# A nanobody against non-histone chromosomal protein 6

Non-histone chromosomal protein 6 is a small DNA-binding protein, here from the fungus Akanthomyces. The site on it is mostly helical and mixes hydrophobic side chains with charged and polar ones.

The target sequence, possibly one domain of the protein, is: MPKAAAAPKRGARVEKKRAKKDPNAPKRGLSAYMFFANEQRENVREENPGVSFGQVGKILGERWKALSEKQRIPYEAKAAADKKRYEDEKAAYNSS

The starting nanobody is: QVQLVESGGGSVQPGESLRLSCQASGRDFSKLIMAWYRQAPGKQRELVARIFGKSFTVYGDSAWGRFTISRDNTRNTVYLQMTSLNVEDTAVYYCNGYKLNLGGDGPDEDYWGRGTQVTVSS

Here is the predicted structure of the unmutated complex.
């Protein structure tokens, strides 16, 4: 059954907005790697004084690649929870 | 140049514990990614444990929950504490040191010790 006959969305300001470049739109969820990198970045910096931002990223990437599946589980859980946060917020944003 | 010398191997009975040591010579030990590998007769060499920096550790499936890698950067030494040993742990254990090239100077460097025998038998 088609949706109700309430006018189609026209992009005008008469209704709830599309989620584009709106600074109030929900932020996308962080990846498991991003949670890992945010947690580990300061330790890497302390252990490697004077290295550049890109070199810190290379070190973090190598550590992430070396993790076992069991060691990735906590970061995957954080990413899944943040994905659900984003999906819930996006649904609410699109309905308001 | 880095040289690696393992020690602490030997014969033990199942269920017992053993601690391996690896002494590194040379500069910049704290910058090396250190690891233990093992090779049992007729099998391929496999990762046992790796340590990045002071305390970031990774374990192979065979070591998970039973072995602990650690390092002491003031003594240039890496350790493998092995517990609950069983006959499948019988192997030559090798110390490995790896220096990651951070986009500057030359190739990554990879160093190996000669190995230490661990034998678990009843």
């Amino acid at each position: 059954m088609p949706k109700a006959a309430a006018a189609p969305k026209r992009g005008a300001r008469v209704e709830k907005k599309r989620a584009k470049k709106d600074p109030n739109a929900p932020k996308r969820g962080l990846s498991a790697y991003m949670f890992f990198a945010n947690e580990q970045r300061e330790n890497v910096r302390e252990e490697n004084p004077g290295v550049s931002f890109g070199q810190v990223g290379k070190i973090l990437g190598e550590r992430w690649k070396a993790l076992s599946e069991k060691q990735r589980i906590p970061y995957e859980a954080k990413a899944a929870a943040d994905k659900k946060r984003y999906e819930d917020e996006k649904a609410a944003y699109n309905s308001s | 140049q880095v040289q690696l010398v393992e020690s602490g191997g030997g014969s033990v009975q199942p269920g017992e514990s053993l601690r391996l040591s690896c002494q590194a010579s040379g500069r910049d030990f704290s910058k090396l990614i250190m690891a233990w590998y093992r090779q049992a007769p007729g099998k391929q060499r496999e990762l046992v444990a790796r340590i990045f920096g002071k305390s970031f550790t990774v374990y192979g499936d065979s070591a998970w929950g039973r072995f602990t890698i650690s390092r002491d950067n003031t003594r240039n030494t890496v350790y493998l504490q092995m517990t609950s040993l069983n006959v499948e742990d019988t192997a030559v254990y090798y110390c490995n040191g790896y220096k990651l090239n951070l986009g500057g100077d030359g190739p990554d460097e990879d160093y190996w010790g000669r190995g230490t025998q661990v034998t678990v038998s009843s």

Nothing here is measured: all structures and binding effects are computational predictions. Numbering runs sequentially along each chain and follows no antibody scheme. Every swap is in the binder, and each mutant is built from and compared with the best so far, the working design. The binder approaches mainly through two loops, CDR2 and CDR3.

## The CDR3 loop and the CDR2 face

Does swapping glycine 104 to aspartate, at a CDR3 position with no steady target contact, reduce binding? No, predicted binding holds. The aspartate finds no steady partner either, which may explain the indifference, and the working design stays as it is.

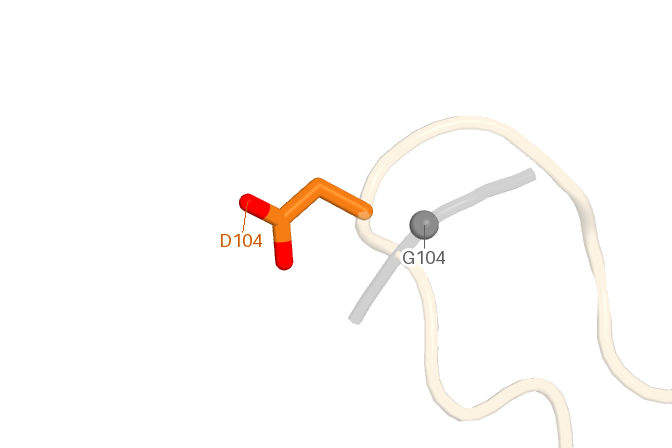
Glycine 104 to aspartate, with the old binder overlaid on the new pose and no target residue near enough to draw; close-ups show old side chains in gray, new ones in orange and target residues in blue. Throughout, dashed lines are the polar contacts of just the one model drawn; the text goes by what most predictions agree on, which may be fewer bonds.

Might you tell me whether phenylalanine 56 to tyrosine, threonine 57 to leucine and leucine 100 to asparagine make a weaker binder? In CDR2, Phe56 rests against the target's Phe36, Gln40, Arg63 and Leu67, and the backbone of Thr57 hydrogen-bonds to Gln71. In CDR3, Leu100 lies against the target's Lys58, Ile59 and Glu62.

Yes, a much weaker one is predicted, with no dependable pose. Adding polar groups at two packing positions may be the cost.

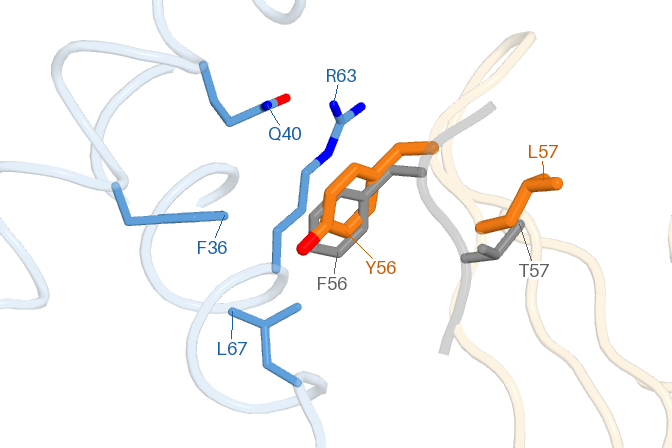
Phenylalanine 56 to tyrosine and threonine 57 to leucine, with target Phe36, Gln40, Arg63 and Leu67.

What happens when the binder carries phenylalanine 52 to glycine and leucine 102 to methionine? Phe52, in CDR2, leans on the target's Arg63 and Ala66. Leu102, in CDR3, touches the target's Gln55 and Ile59 and hydrogen-bonds to Gln55 through its backbone.

Binding probably deteriorates sharply, and the placement becomes uncertain. Glycine removes the whole ring and loosens the backbone, though the more flexible methionine may also contribute.

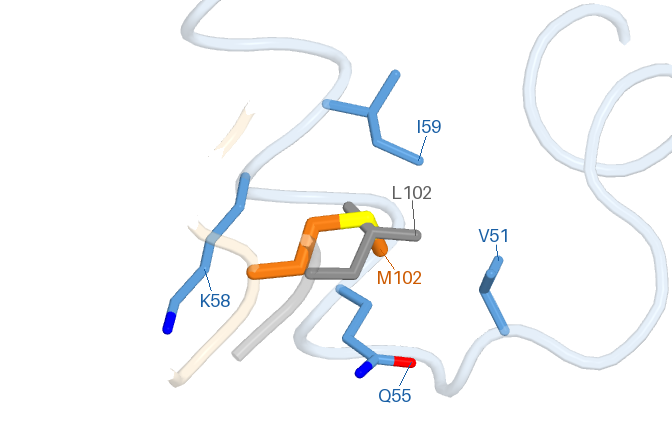
Leucine 102 to methionine, with target Val51, Gln55, Lys58 and Ile59.

Does valine 58 to alanine, shortening a CDR2 side chain that meets the target's Ala66 and Leu67, reduce binding? No, computed binding is about the same. Alanine keeps Ala66 and lets go of Leu67, suggesting that this latter contact adds little. The working design keeps valine.

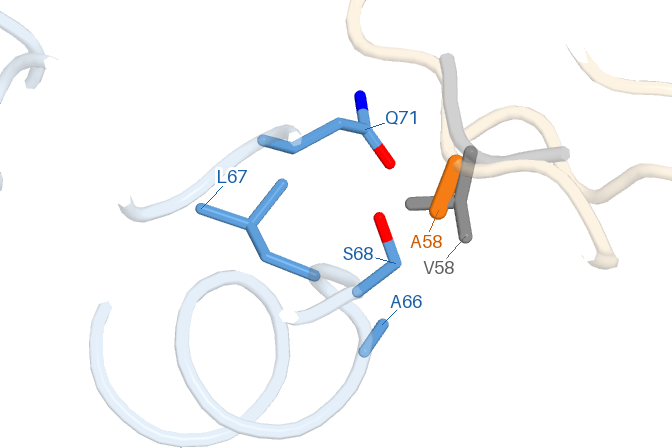
Valine 58 to alanine, with target Ala66, Leu67, Ser68 and Gln71.

Would phenylalanine 56 to aspartate, replacing the ring beside the target's Phe36, Gln40, Arg63 and Leu67, make a weaker binder? Yes, weaker by prediction, and without a reliable pose. The nearby Arg63 might seem to invite an acid, but aspartate is short and costly to strip of water. This lone swap suggests that the patch prefers a hydrophobic partner.

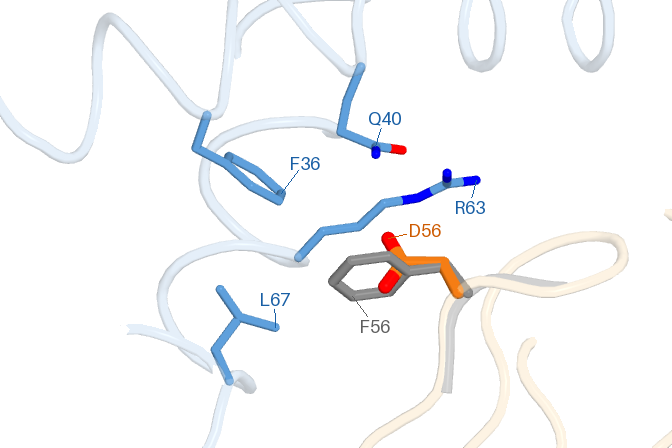
Phenylalanine 56 to aspartate, overlaid on the earlier pose, with target Phe36, Gln40, Arg63 and Leu67.

What happens with valine 58 to threonine and leucine 102 to glutamate? The valine sits on the target's Ala66 and Leu67, the leucine on Gln55 and Ile59. Binding probably deteriorates, and no clear pose emerges. Both swaps bring oxygen atoms toward hydrocarbon surfaces, which plausibly compensate poorly for the water displaced.

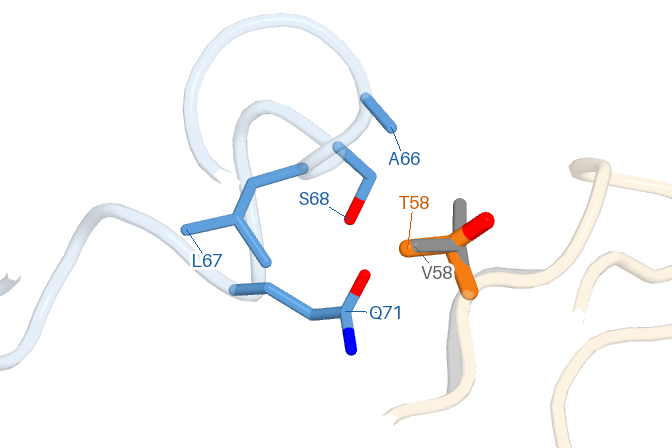
Valine 58 to threonine, with target Ala66, Leu67, Ser68 and Gln71.

## Around CDR2

Do glycine 53 to tyrosine, lysine 54 to asparagine and tyrosine 59 to tryptophan reduce binding? Gly53 only grazes the target's Glu47 and Arg63, the backbone of Lys54 hydrogen-bonds to Glu47, and Tyr59 brushes Ser68 and Gln71.

Yes, predicted binding falls steeply, leaving the pose in doubt. Such light contacts explain little, although replacing a glycine with a large ring could distort the loop.

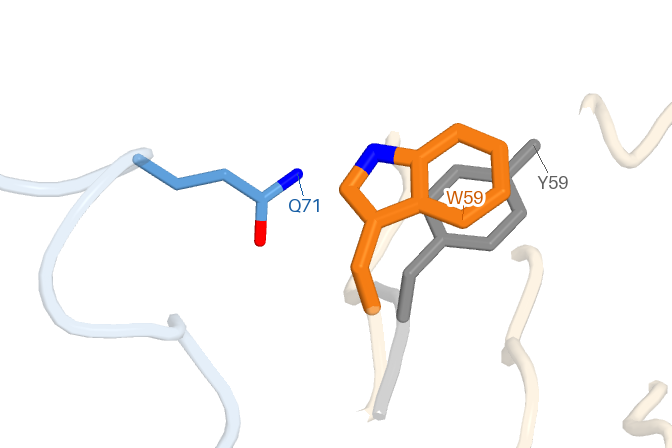
Tyrosine 59 to tryptophan, with target Gln71.

I wonder whether phenylalanine 52 to tyrosine, phenylalanine 56 to leucine and tyrosine 59 to arginine make a weaker binder. The two phenylalanines flank the target's Arg63, with Phe52 also reaching Ala66 and Phe56 reaching Phe36, Gln40 and Leu67. Tyr59 skims the target's Ser68 and Gln71.

Yes, far weaker in the prediction, which settles on no placement. Altering both rings may disturb their joint fit, but no single swap can be blamed.

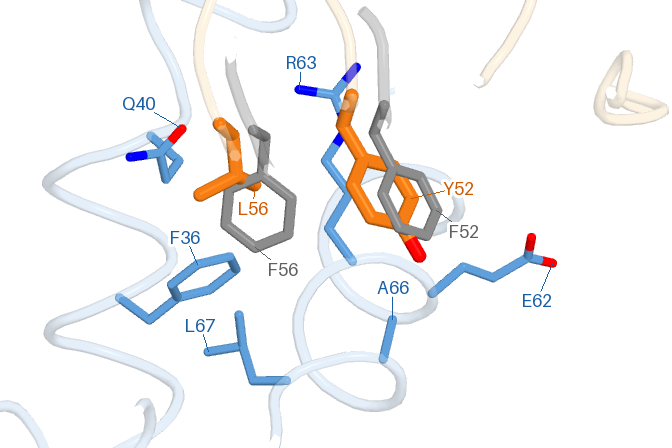
Phenylalanine 56 to leucine and phenylalanine 52 to tyrosine, with target Phe36, Gln40, Glu62, Arg63, Ala66 and Leu67.

What becomes of binding with phenylalanine 52 to leucine, phenylalanine 56 to tyrosine and valine 58 to isoleucine? Together the old residues cover the target's Arg63, Ala66 and Leu67, extending to Phe36 and Gln40. Binding probably deteriorates, and the new contacts cannot be read reliably. Each swap is chemically conservative, so shape may matter here as well as hydrophobicity.

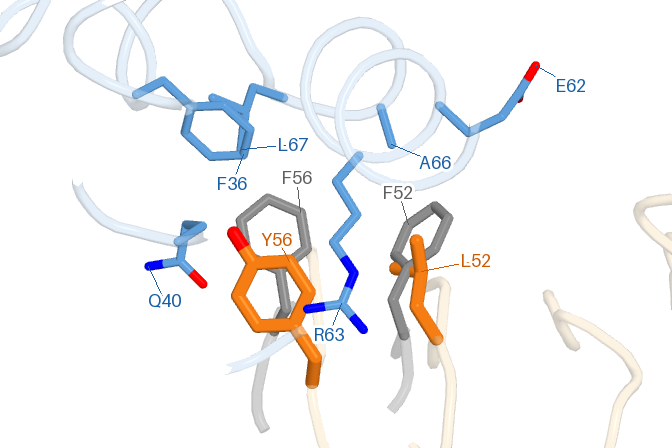
Phenylalanine 56 to tyrosine and phenylalanine 52 to leucine, with target Phe36, Gln40, Glu62, Arg63, Ala66 and Leu67.

## Both loops along the target's Lys58 to Leu67 stretch

Do phenylalanine 52 to leucine and leucine 100 to tyrosine reduce binding? Phe52 contacts the target's Arg63 and Ala66, and Leu100 its Lys58, Ile59 and Glu62. Yes, modelled binding drops, with no trustworthy pose. One loop loses a flat ring while the other gains one, and either could spoil the fit.

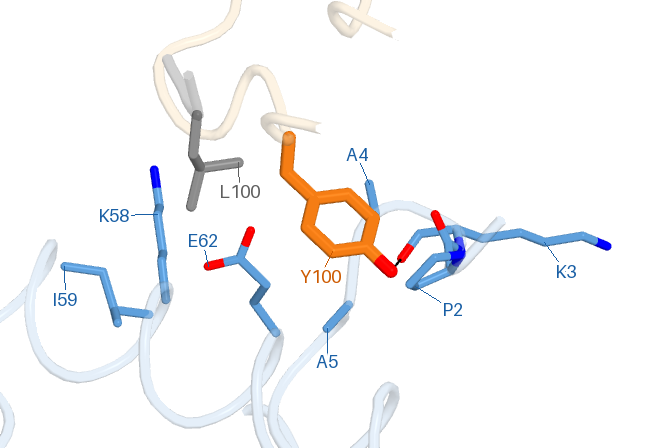
Leucine 100 to tyrosine, with target Lys58, Ile59, Glu62 and Pro2 through Ala5.

Could you say whether valine 58 to proline, leucine 100 to phenylalanine and leucine 102 to aspartate make a weaker binder? Val58 meets the target's Ala66 and Leu67, while the leucines share its Ile59 and also reach Gln55, Lys58 and Glu62.

Yes, a weaker binder is expected, its position unresolved. Proline restricts the backbone, phenylalanine adds bulk and aspartate brings charge toward Ile59, so several causes are possible.

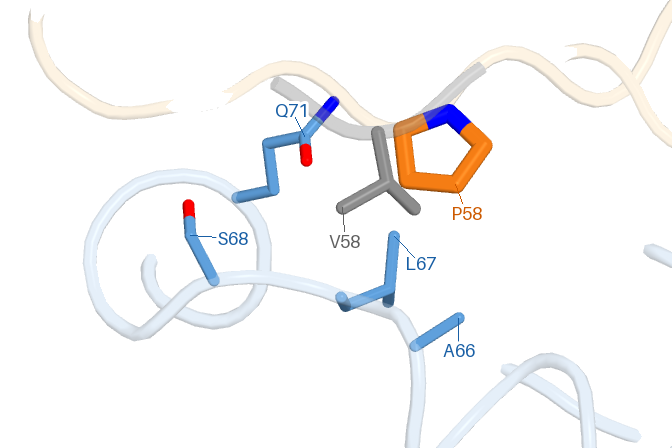
Valine 58 to proline, with target Ala66, Leu67, Ser68 and Gln71.

What happens with phenylalanine 52 to leucine, threonine 57 to valine and leucine 100 to valine? The old residues engage, in turn, the target's Arg63 and Ala66, its Gln71, and its Lys58, Ile59 and Glu62.

Binding probably deteriorates greatly, and no convincing pose remains. Valine could still supply the backbone bond to Gln71, so smaller side chains at 52 and 100 seem the likelier cause.

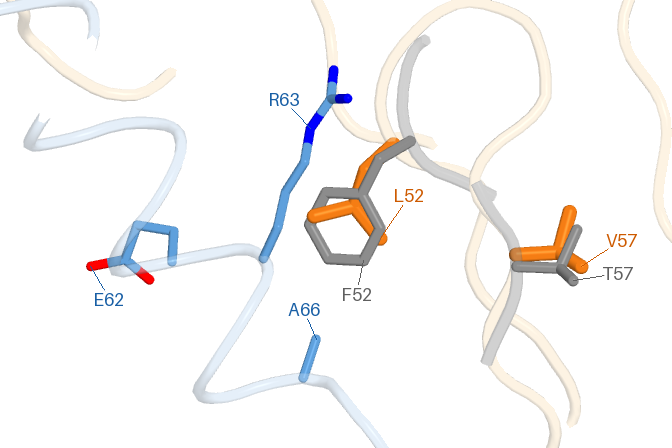
Phenylalanine 52 to leucine and threonine 57 to valine, with target Glu62, Arg63 and Ala66.

Do lysine 54 to proline, leucine 100 to lysine and leucine 102 to glutamate reduce binding? The backbone of Lys54 bonds to the target's Glu47, and the leucines cover its Gln55, Lys58, Ile59 and Glu62.

Yes, predicted binding declines, and the arrangement is unclear. Proline has no backbone hydrogen to donate, and two charges probably cover Ile59 poorly, even with oppositely charged target residues nearby.

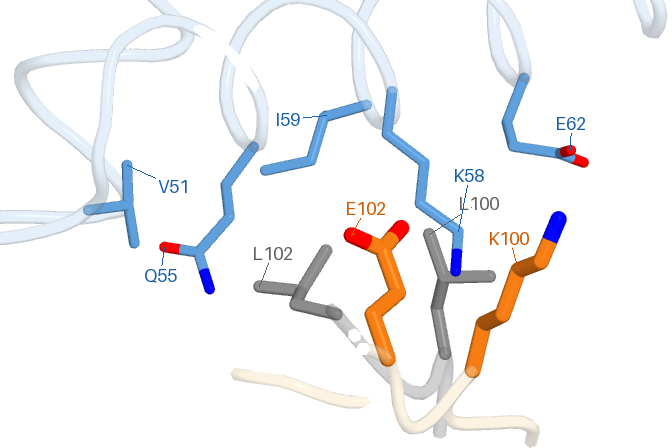
Leucine 102 to glutamate and leucine 100 to lysine, overlaid on the earlier pose, with target Val51, Gln55, Lys58, Ile59 and Glu62.

Might phenylalanine 56 to leucine, leucine 100 to proline and asparagine 101 to serine make a weaker binder? Phe56 occupies the patch around the target's Phe36. Leu100 rests on the target's Lys58, Ile59 and Glu62, and the backbone of Asn101 hydrogen-bonds to Lys58.

Yes, much weaker as computed, with no secure placement. Proline may bend CDR3 just beside that bond, though the swaps cannot be separated.

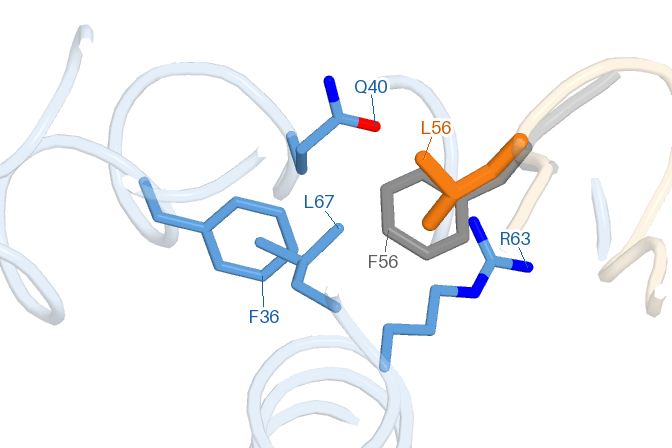
Phenylalanine 56 to leucine, overlaid on the earlier pose, with target Phe36, Gln40, Arg63 and Leu67.

What follows from phenylalanine 52 to asparagine and asparagine 101 to phenylalanine? Phe52 lies over the target's Arg63 and Ala66, and Asn101 has its backbone bond to Lys58. Binding probably deteriorates severely, and the pose is undetermined. A small amide likely cannot replace the ring's packing, and a ring at 101 may not suit the loop.

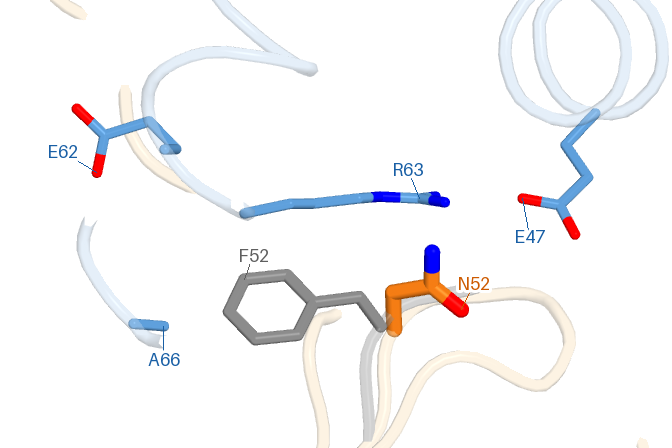
Phenylalanine 52 to asparagine, overlaid on the earlier pose, with target Glu47, Glu62, Arg63 and Ala66.

## CDR3 near the target's Gln55 and Lys58, and CDR2 near Phe36

Do asparagine 101 to aspartate and glycine 104 to aspartate reduce binding? Asn101 bonds through its backbone to the target's Lys58, while Gly104 has no steady partner. No, they increase predicted binding, and this mutant becomes the working design.

Asp101 keeps the backbone bond, Asp104 still has no steady contact, and the binder's Lys54 loses its bond to the target's Glu47. Negative charge near Lys58 may help without a direct pairing. Since Asp104 alone changed little, the gain presumably comes from Asp101 or the combination.

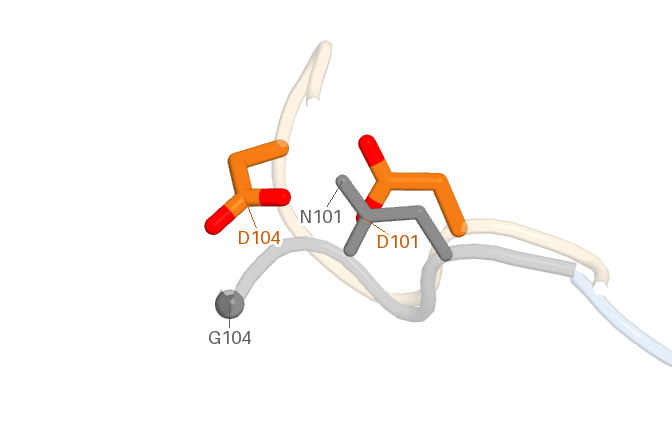
Asparagine 101 to aspartate and glycine 104 to aspartate, with no target residue near enough to draw.

I wonder whether phenylalanine 56 to leucine, threonine 57 to glutamine and glycine 103 to aspartate make a weaker binder. Phe56 contacts the target's Phe36, Gln40, Arg63 and Leu67, the backbone of Thr57 bonds to Gln71, and Gly103 just brushes Lys58. Not weaker; stronger, in fact, by prediction, and all three swaps join the working design.

Leu56 gives up Gln40 but keeps the other partners, Gln57 preserves the backbone bond, and Asp103 hydrogen-bonds to the target's Gln55. The binder's Lys54 regains its bond to the target's Glu47, and the binder's Ser55 now touches Asn43 and bonds to Glu47 through its backbone. These added contacts may explain the gain, but no swap earns individual credit. Leu56 also appeared in two poorer mutants, so its companions seem to matter.

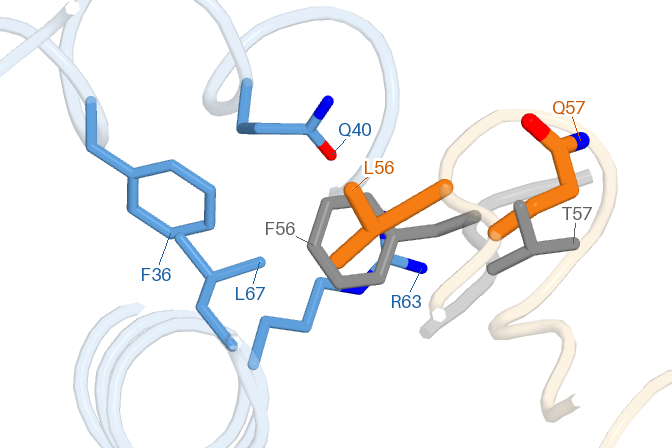
Phenylalanine 56 to leucine and threonine 57 to glutamine, with target Phe36, Gln40, Arg63 and Leu67.

What happens with glycine 53 to asparagine, leucine 56 to tyrosine and leucine 100 to glycine? Gly53 lightly touches the target's Glu47 and Arg63, Leu56 meets Phe36, Arg63 and Leu67, and Leu100 now rests on Lys58 and Glu62.

Binding probably deteriorates drastically, with no credible pose, so the working design stands. Removing the side chain at 100 while enlarging two in CDR2 could unsettle both loops.

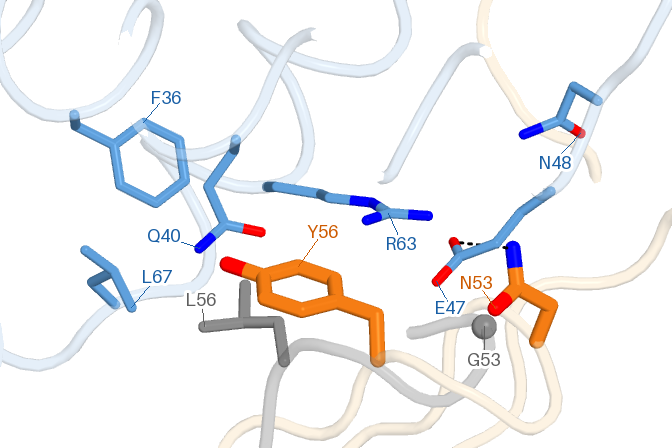
Leucine 56 to tyrosine and glycine 53 to asparagine, with target Phe36, Gln40, Glu47, Asn48, Arg63 and Leu67.

Does tyrosine 98 to arginine, at a CDR3 position without steady target contact, reduce binding? No, it increases predicted binding and enters the working design. Arg98 makes no steady contact either, and the binder's Leu100 stops packing against the target's Lys58. The contacts do not explain the gain, though an indirect effect on loop shape is possible.

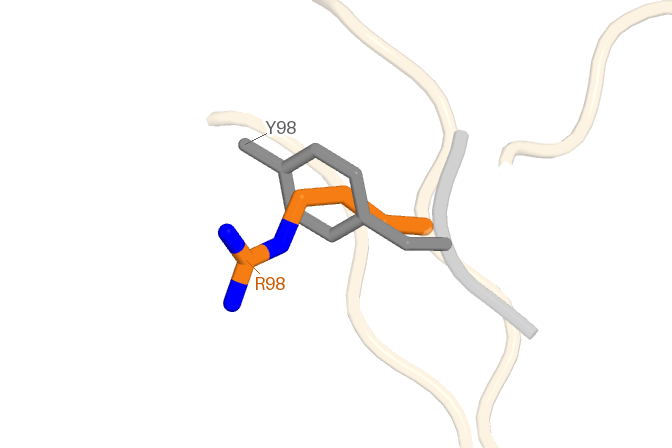
Tyrosine 98 to arginine, with no target residue near enough to draw.

## The whole interface

This last mutant is the best overall, carrying Leu56, Gln57, Arg98, Asp101, Asp103 and Asp104. It is predicted to bind far better than the starting nanobody, with moderate confidence in its interface.

Its sequence is: QVQLVESGGGSVQPGESLRLSCQASGRDFSKLIMAWYRQAPGKQRELVARIFGKSLQVYGDSAWGRFTISRDNTRNTVYLQMTSLNVEDTAVYYCNGRKLDLDDDGPDEDYWGRGTQVTVSS

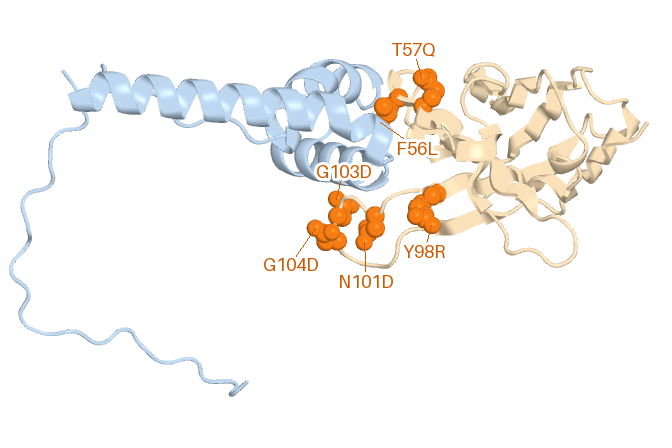
The final complex, target in pale blue and binder in pale orange, with side chains that differ from the start as orange spheres.

What does this target want from a binder? The predictions favor hydrophobic packing bordered by polar contacts. In CDR2, that means Phe52 on the target's Arg63 and Ala66, leucine or phenylalanine at 56 against Phe36, Arg63 and Leu67, and a small nonpolar residue at 58. Around them, the binder's Ser55 hydrogen-bonds to the target's Glu47 and Arg63, and the backbone at 54 and 57 bonds to Glu47 and Gln71.

In CDR3, they favor Leu100 against the target's Glu62 and Leu102 against its Gln55, Lys58 and Ile59, with acids alongside. Asp101 bonds to Lys58 through its backbone, Asp103 bonds to Gln55, and Asp104 forms a salt bridge with Lys58 in the final model. Arginine is favored at 98 for reasons that remain unclear.

The predictions disfavor aspartate at 56, and every mutant that puts tyrosine there, introduces proline or replaces the binder's Gly53, Phe52, Leu100 or Leu102. Only the aspartate was tested alone, so the rest are cautions. Negative charge appears most useful beside the hydrophobic contacts, near the target's Lys58, with the packing residues themselves kept nonpolar.